Student: The target is the antitoxin Xre/MbcA/ParS toxin-binding domain-containing protein from Alcanivorax sp. 1008.

Target sequence: MYPETSLNEGLMAGANKPQPTKRIATALAADVLGSPENAKAWLNTPNAALGSKKPADLLSTQAGTNQVCSVLYAIQYGGAV

Starting nanobody, numbered sequentially: QVKLEESGGGLVQAGGSLRLSCAASGSTFIFDIMGWFRQAPGKEREFVADIGRIRGFAYYADSVKGRFTIYRDNYKNTVYLQMNSLKPEDTAVYYCNAFDVRLLRNYWGQGTQVTVSS

Predicted structure:
Amino acid sequence: MYPETSLNEGLMAGANKPQPTKRIATALAADVLGSPENAKAWLNTPNAALGSKKPADLLSTQAGTNQVCSVLYAIQYGGAV
Amino acid sequence: QVKLEESGGGLVQAGGSLRLSCAASGSTFIFDIMGWFRQAPGKEREFVADIGRIRGFAYYADSVKGRFTIYRDNYKNTVYLQMNSLKPEDTAVYYCNAFDVRLLRNYWGQGTQVTVSS
């Protein structure tokens, strides 16, 4: 959220983005799914929770990256409940 | 109000070593991914290393492989970067990063300066 701080523009908003990056989604997949190899396979396999799209194909947009991370969250925590 | 606080930066001669630390406070949540990025003057912020919570897989930028080691202590909610064989090209502000998958949120520290003199 950006005030129109008249005095100090030039704030580096990009450097402090709160949303996940493609790097983070990839790292999260390996951690959640048990190995980098499992993550690679999962990312390249159409997934019903993602409308039968490959998770890797969704990482080209912020919205897609958010969706991939949300599915990984559900895998991580949904099974425990 | 999550706060990430980096420490361990400073001035060091080429070939030397530094260890960066980043402690997370303001939350009891153990972040899913923690890591380090860096930004040299006039350049974009670039990935250095990150590490996962559960399995601890570490990933490195090609430019630092074999010289830097990332590790974390989940009990202390702290991530570390051991930097060996430092080069002038490693001179940058190093930023701590932590990701909470439940909130889909990255947190960033304020940065710590590392300066490597030739």

Tutor: All structures and binding effects here are computed predictions, not measurements.

Student: Do Asp32Ile, Asp50Glu and Asn106Tyr make this binder stickier?

Tutor: No, it is predicted to be less sticky. Ile32 gains packing on target Leu28 and Tyr77, and Glu50 keeps the salt bridge to target Arg23. But the pose shifts, and Tyr106 loses hydrogen bonds to the backbone of target Pro18 and Gln19, which may outweigh the new packing.

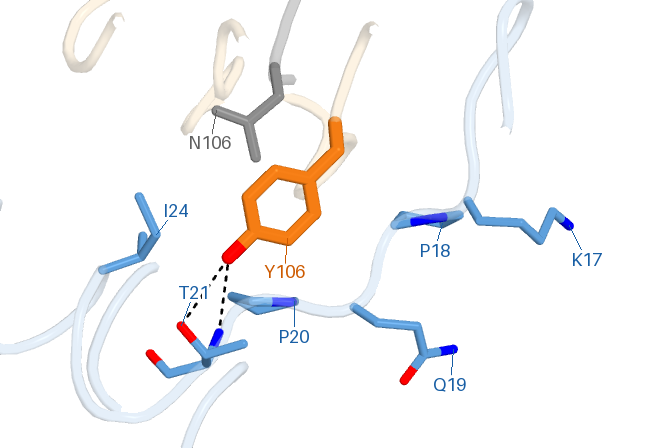
Asn106Tyr near target Pro18, Gln19 and Pro20, with the old side chain gray, the new orange and target residues blue. Throughout, dashed lines are the polar contacts of just the one model drawn; the text follows the consensus of the predictions, so the two can differ.

Student: Do Ile54Leu, Phe57Ile and Val101Ala favour binding or disfavour it?

Tutor: They favour it in the model, and this candidate becomes the parent. In CDR2, Leu54 reaches target Val32, while Ile57 trades target Gly34 and Ser35 for Asp31. In CDR3, Ala101 releases target Cys69, and binder Asp50 loses its salt bridge. Smaller side chains may seat better, but no single edit can take the credit.

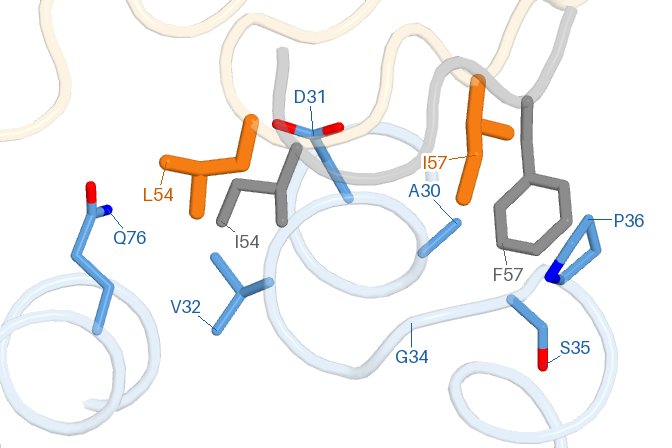
Phe57Ile and Ile54Leu near target Ala30, Asp31, Val32 and Pro36.

Student: What's the likely effect of Leu104Trp?

Tutor: Likely a large loss in binding. Leu104 rests on target Asn66, and tryptophan adds target Pro20, Cys69 and Ser70. However, binder Phe99 loses target Cys69 and binder Ile33 loses target Leu28, suggesting that the bulky ring displaces useful packing.

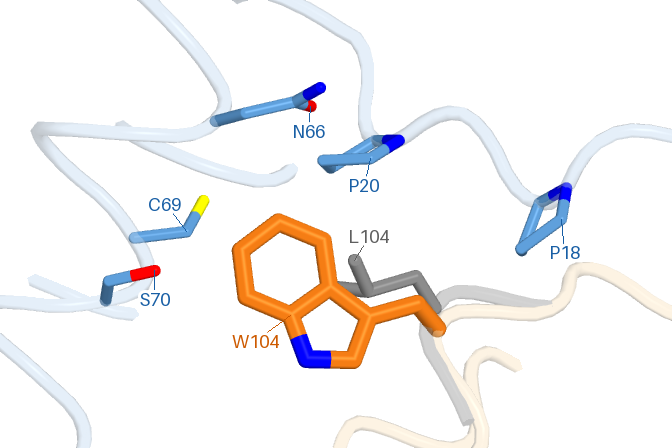
Leu104Trp near target Pro20, Asn66 and Cys69, with the old binder overlaid on the new pose.

Student: If we make Arg105Pro, do we lose affinity?

Tutor: Yes, predicted affinity falls sharply. Arg105 only grazes target Pro18, and proline makes no lasting contact. Since the pose shifts, proline's restricted backbone may be distorting CDR3.

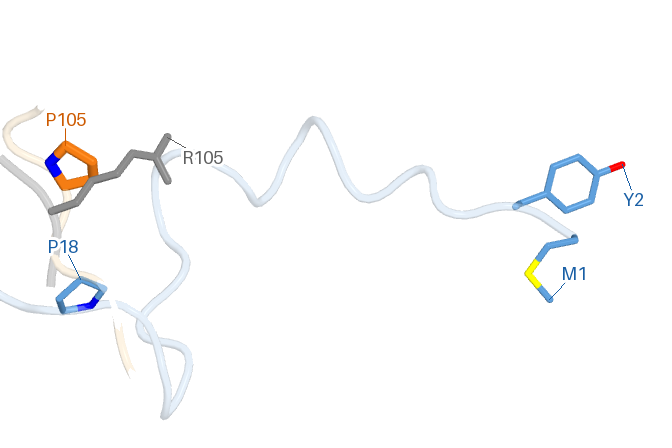
Arg105Pro near target Pro18.

Student: Do Asp50Leu, Leu54Ile and Phe99Glu make the binder stickier?

Tutor: No, far less sticky in the model. Leu50 gains packing on target Arg23 and Ile24, Ile54 leaves target Val32, and the pose moves. Phe99 covers target Pro20, Ile24 and Cys69, whereas glutamate retains only Ile24. A charge on that nonpolar patch is a plausible culprit.

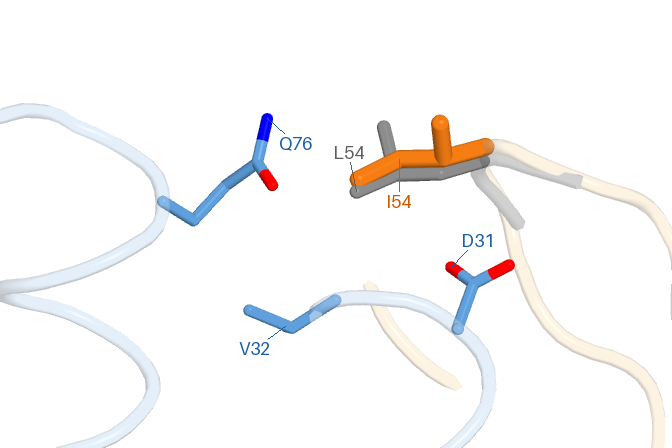
Leu54Ile near target Asp31, Val32 and Gln76.

Student: Does Gly52Thr favour binding or disfavour it?

Tutor: Neither, the prediction suggests, so the parent stays. Where glycine hardly meets the target, threonine packs against target Ala27 and hydrogen-bonds to Asp31. But the pose shifts, and binder Arg53 and Gly56 lose hydrogen bonds, perhaps cancelling the benefit.

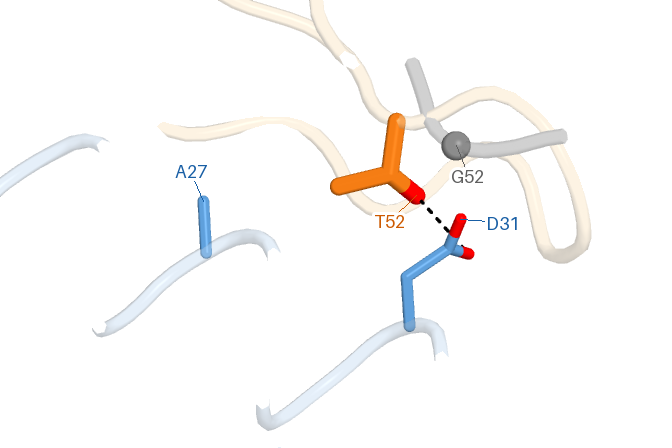
Gly52Thr beside target Ala27 and Asp31.

Student: What's the likely effect of Asp32Asn, Gly52Thr and Asn106Val together?

Tutor: Likely a gain in binding, and all three carry forward. Asn32 settles on target Leu28, and Thr52 again bonds to target Asp31. Val106 exchanges a hydrogen bond to target Gln19 for packing on Pro18 and Gln19, plus a backbone pairing with Pro18. Thr52 alone is neutral, so the gain seems to need at least one of the others.

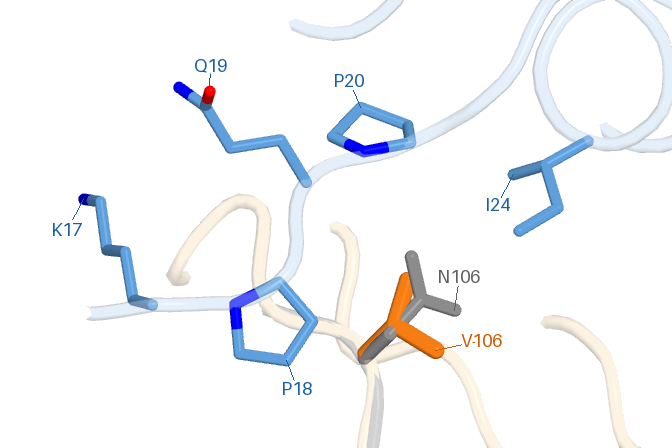
Asn106Val beside target Pro18 and Gln19.

Student: If we make Asn32Asp, Thr52Trp and Leu54Ile, do we lose affinity?

Tutor: Yes, predicted affinity falls steeply, and no reliable binding arrangement emerges. Asp32 and Ile54 both occur in the starting binder, so suspicion falls on tryptophan, probably too large for Thr52's place against target Ala27 and Asp31.

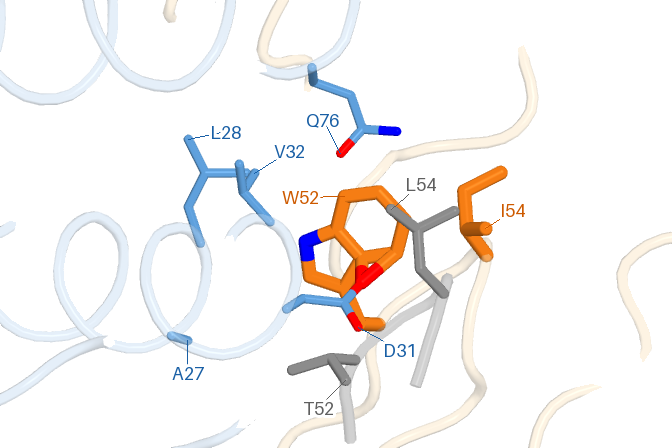
Thr52Trp and Leu54Ile near target Ala27, Asp31 and Gln76.

Student: Do Asp50Gln, Arg102Tyr and Arg105Trp make it stickier?

Tutor: No, it is predicted to be about equally sticky, and the parent stays. Gln50 bonds to the backbone of target Arg23, Tyr102 inherits arginine's packing on target Tyr73, and Trp105 gains target Lys17 and Pro18. Binder Ala101 loses target Tyr73, and the additions bring no apparent net benefit.

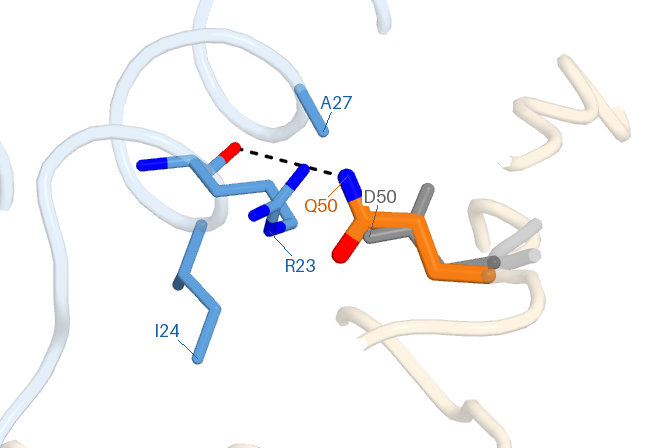
Asp50Gln near target Arg23, Ile24 and Ala27.

Student: Do Ile33Thr, Ile57Val and Phe99Asp favour binding or disfavour it?

Tutor: They strongly disfavour it in the model. Thr33 loosens from target Ala27, Val57 loses target Ala30, and Asp99 gives up target Pro20 and Cys69 as the pose shifts. Each edit removes nonpolar surface, so all may contribute.

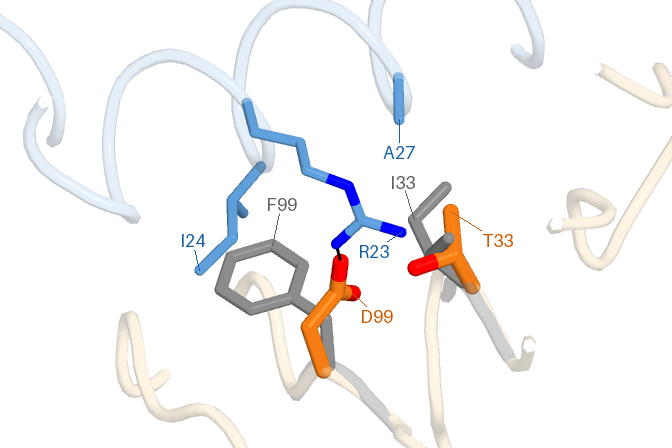
Phe99Asp and Ile33Thr near target Ile24 and Ala27, with the old binder overlaid on the new pose.

Student: What's the likely effect of Asp50Thr, Thr52Arg and Arg102Ile?

Tutor: Likely a large loss, with no trustworthy pose from which to read new contacts. Arginine might seem suited to target Asp31, but like tryptophan it may not fit where Thr52 sits. The other edits, facing target Arg23 and Tyr73 in the parent, could also matter.

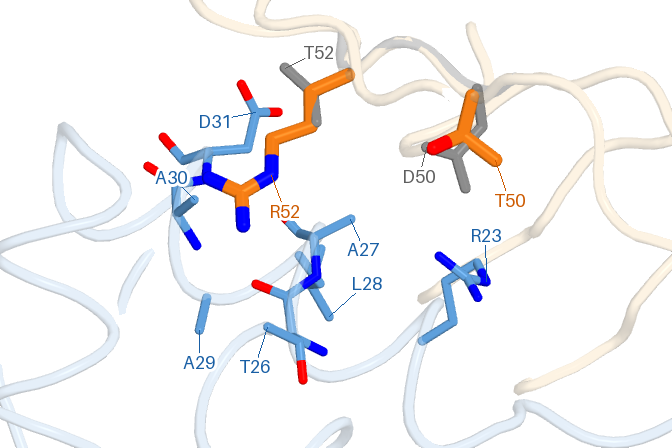
Thr52Arg and Asp50Thr near target Arg23, Ala27 and Asp31, with the candidate overlaid on the parent's pose.

Student: If we make Leu54Arg, do we lose affinity?

Tutor: No, we gain predicted affinity, and this is the new parent. Like leucine, Arg54 packs on target Asp31 and Gln76 and bonds to Asp31 through its backbone, so its own contacts don't explain the gain. Positive charge near Asp31 may help, as may new contacts from framework Arg45 and Trp108 to target Asn16.

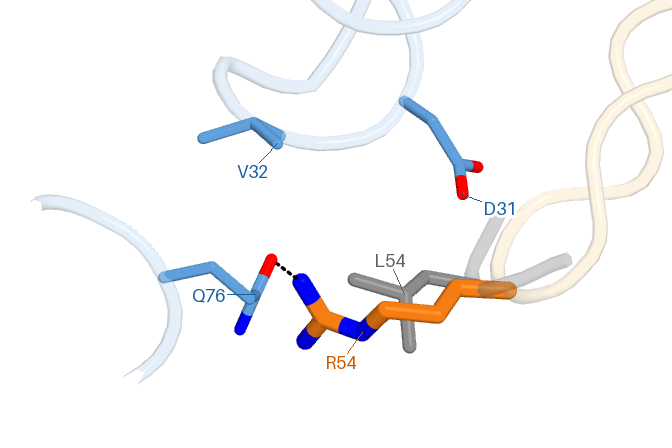
Leu54Arg near target Asp31, Val32 and Gln76.

Student: Do Asn32Thr, Phe99Tyr and Leu104Tyr make it stickier?

Tutor: No, much less sticky by prediction. Thr32 slips from target Leu28. Tyr99 loses target Cys69, while Tyr104 spreads from that residue onto target Ser70 and Tyr73, and binder Arg102 loses Tyr73. This resembles the crowding suspected with Trp104.

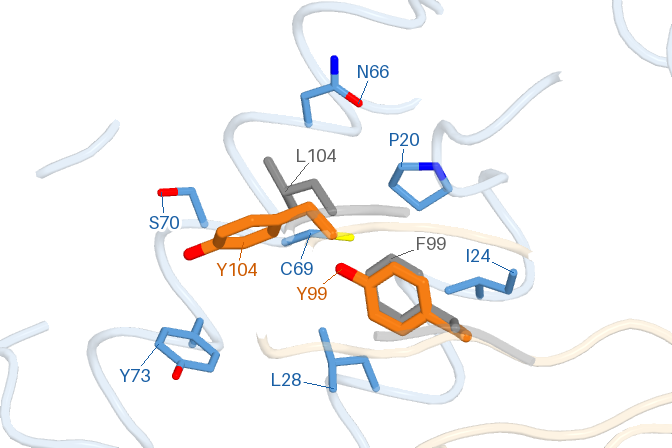
Leu104Tyr and Phe99Tyr near target Pro20, Ile24, Cys69 and Tyr73.

Student: Do Ile33Met, Arg54Thr and Ile57His favour binding or disfavour it?

Tutor: They are predicted to disfavour it heavily. Met33 keeps target Ala27. Thr54 adds a hydrogen bond to target Asp31 but loses arginine's packing, and His57 trades target Pro36 for Ser35. The framework also releases target Asn16, so the cost may be spread widely.

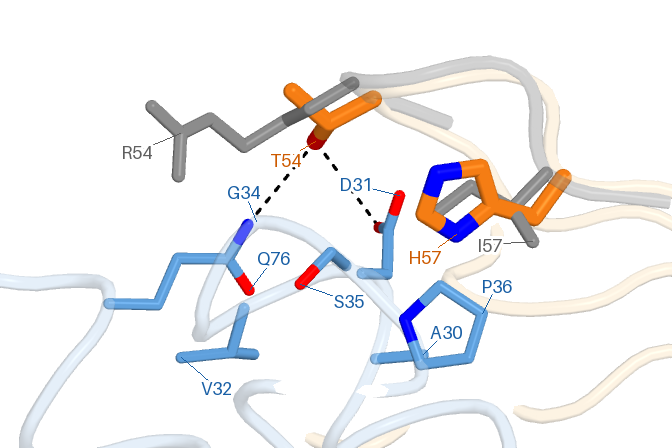
Ile57His and Arg54Thr near target Ala30, Asp31, Ser35 and Pro36.

Student: What's the likely effect of Ile57Val alone?

Tutor: Likely a loss in binding. Isoleucine spans target Ala30 and Pro36, while valine, one carbon smaller, reaches only Pro36. No other contact changes, which points to the Ala30 packing as valuable.

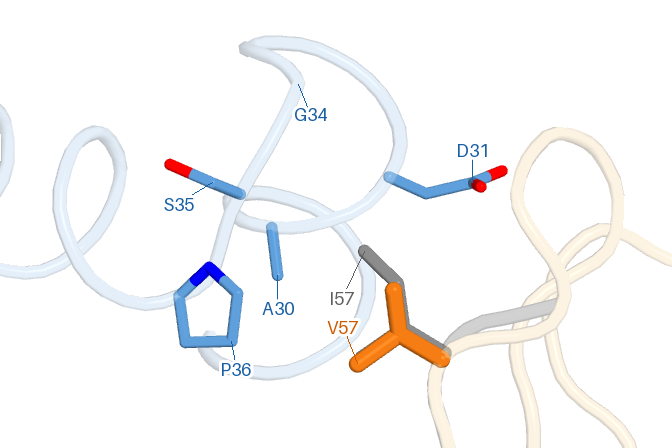
Ile57Val near target Ala30 and Pro36.

Student: If we make Asn32Asp, Thr52Ser and Asp100Asn, do we lose affinity?

Tutor: No, predicted affinity is kept, though the parent stays. Asp32 still lies on target Leu28, and neither residue at binder position 100 holds the target. Ser52 loses target Ala27 but keeps the hydrogen bond to Asp31, so a small hydroxyl side chain seems sufficient.

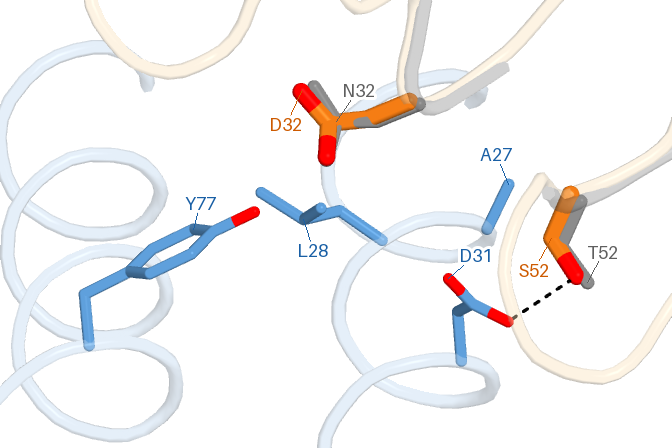
Thr52Ser and Asn32Asp near target Ala27, Leu28 and Asp31.

Student: Do Asn32Gly, Ile57Thr and Tyr59Met make it stickier?

Tutor: No, far less sticky in the model. Gly32 loses target Leu28, Thr57 loses target Ala30 and Pro36, and Met59 only brushes target Arg23, which also loses its salt bridge to binder Asp50. Stripping so much packing probably explains the drop.

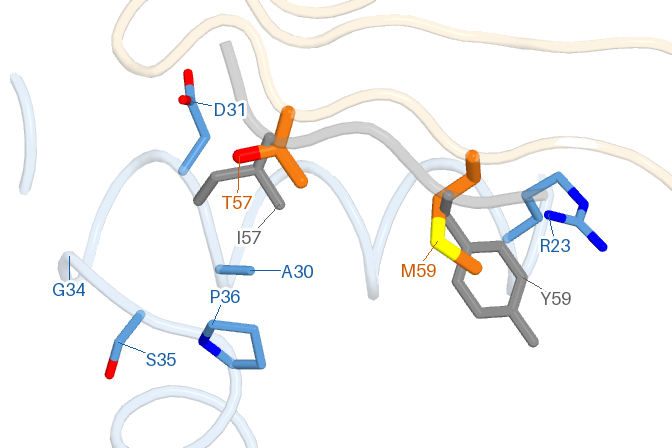
Ile57Thr and Tyr59Met near target Arg23, Ala30 and Pro36.

Student: Do Arg54Lys, Ile57Leu and Leu104Tyr favour binding or disfavour it?

Tutor: They strongly disfavour predicted binding. Leu57 preserves isoleucine's contacts, but Lys54 loses packing on target Asp31 and Gln76. Tyr104 adds target Pro20 and a hydrogen bond to Asn66, yet binder Phe99 again loses target Cys69. Lysine and tyrosine are both suspects.

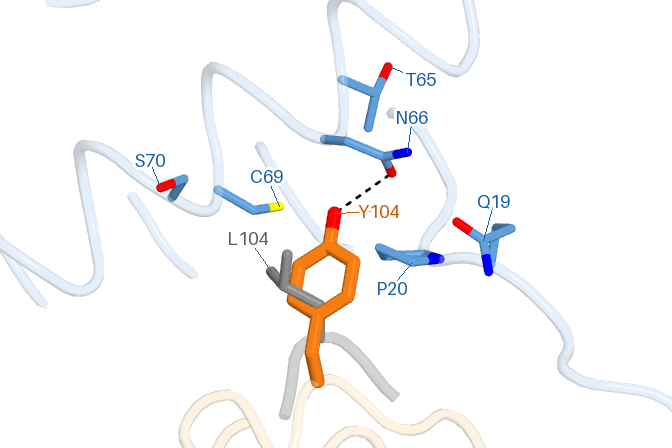
Leu104Tyr near target Pro20, Asn66 and Cys69.

Student: Which design is best overall?

Tutor: The Leu54Arg candidate, predicted to bind far better than the start, with a confidently modelled interface. It also carries Asp32Asn, Gly52Thr, Phe57Ile, Val101Ala and Asn106Val.

Final sequence: QVKLEESGGGLVQAGGSLRLSCAASGSTFIFNIMGWFRQAPGKEREFVADITRRRGIAYYADSVKGRFTIYRDNYKNTVYLQMNSLKPEDTAVYYCNAFDARLLRVYWGQGTQVTVSS

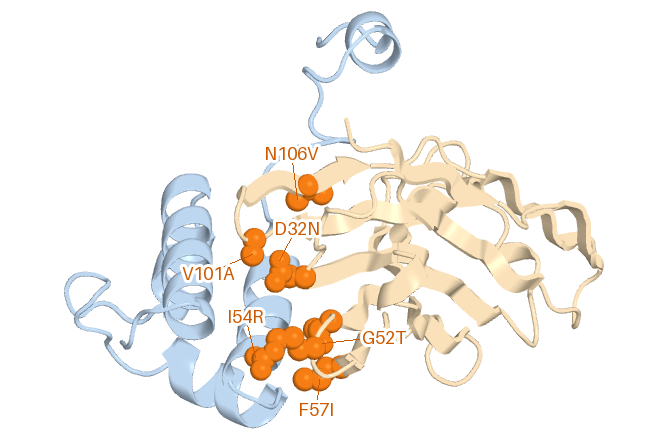
The final complex, with the target pale blue, the binder pale orange and side chains that differ from the start as orange spheres.

Student: What does this target want from a binder?

Tutor: The predictions favour a CDR2 gathered around target Asp31, with a small side chain at binder position 52, arginine at 54, and backbone hydrogen bonds from 54 and 55. Isoleucine at 57 bridges target Ala30 and Pro36, while binder Phe47, Asp50 and Tyr59 meet target Arg23. In CDR1, Asn32 and Ile33 rest on target Leu28 and Ala27.

In CDR3, they favour phenylalanine at 99 over target Pro20, Ile24 and Cys69, with modest nonpolar side chains at 101, 104 and 106. Binder Val106 and the framework hold the target loop from Gly14 to Gln19.

They argue against aromatics at binder position 104, proline at 105 and shortening 57 to valine. From combined edits only, bulk at 52 and acids at 99 also look unfavourable. Extra contacts seem to count for little when they displace existing ones.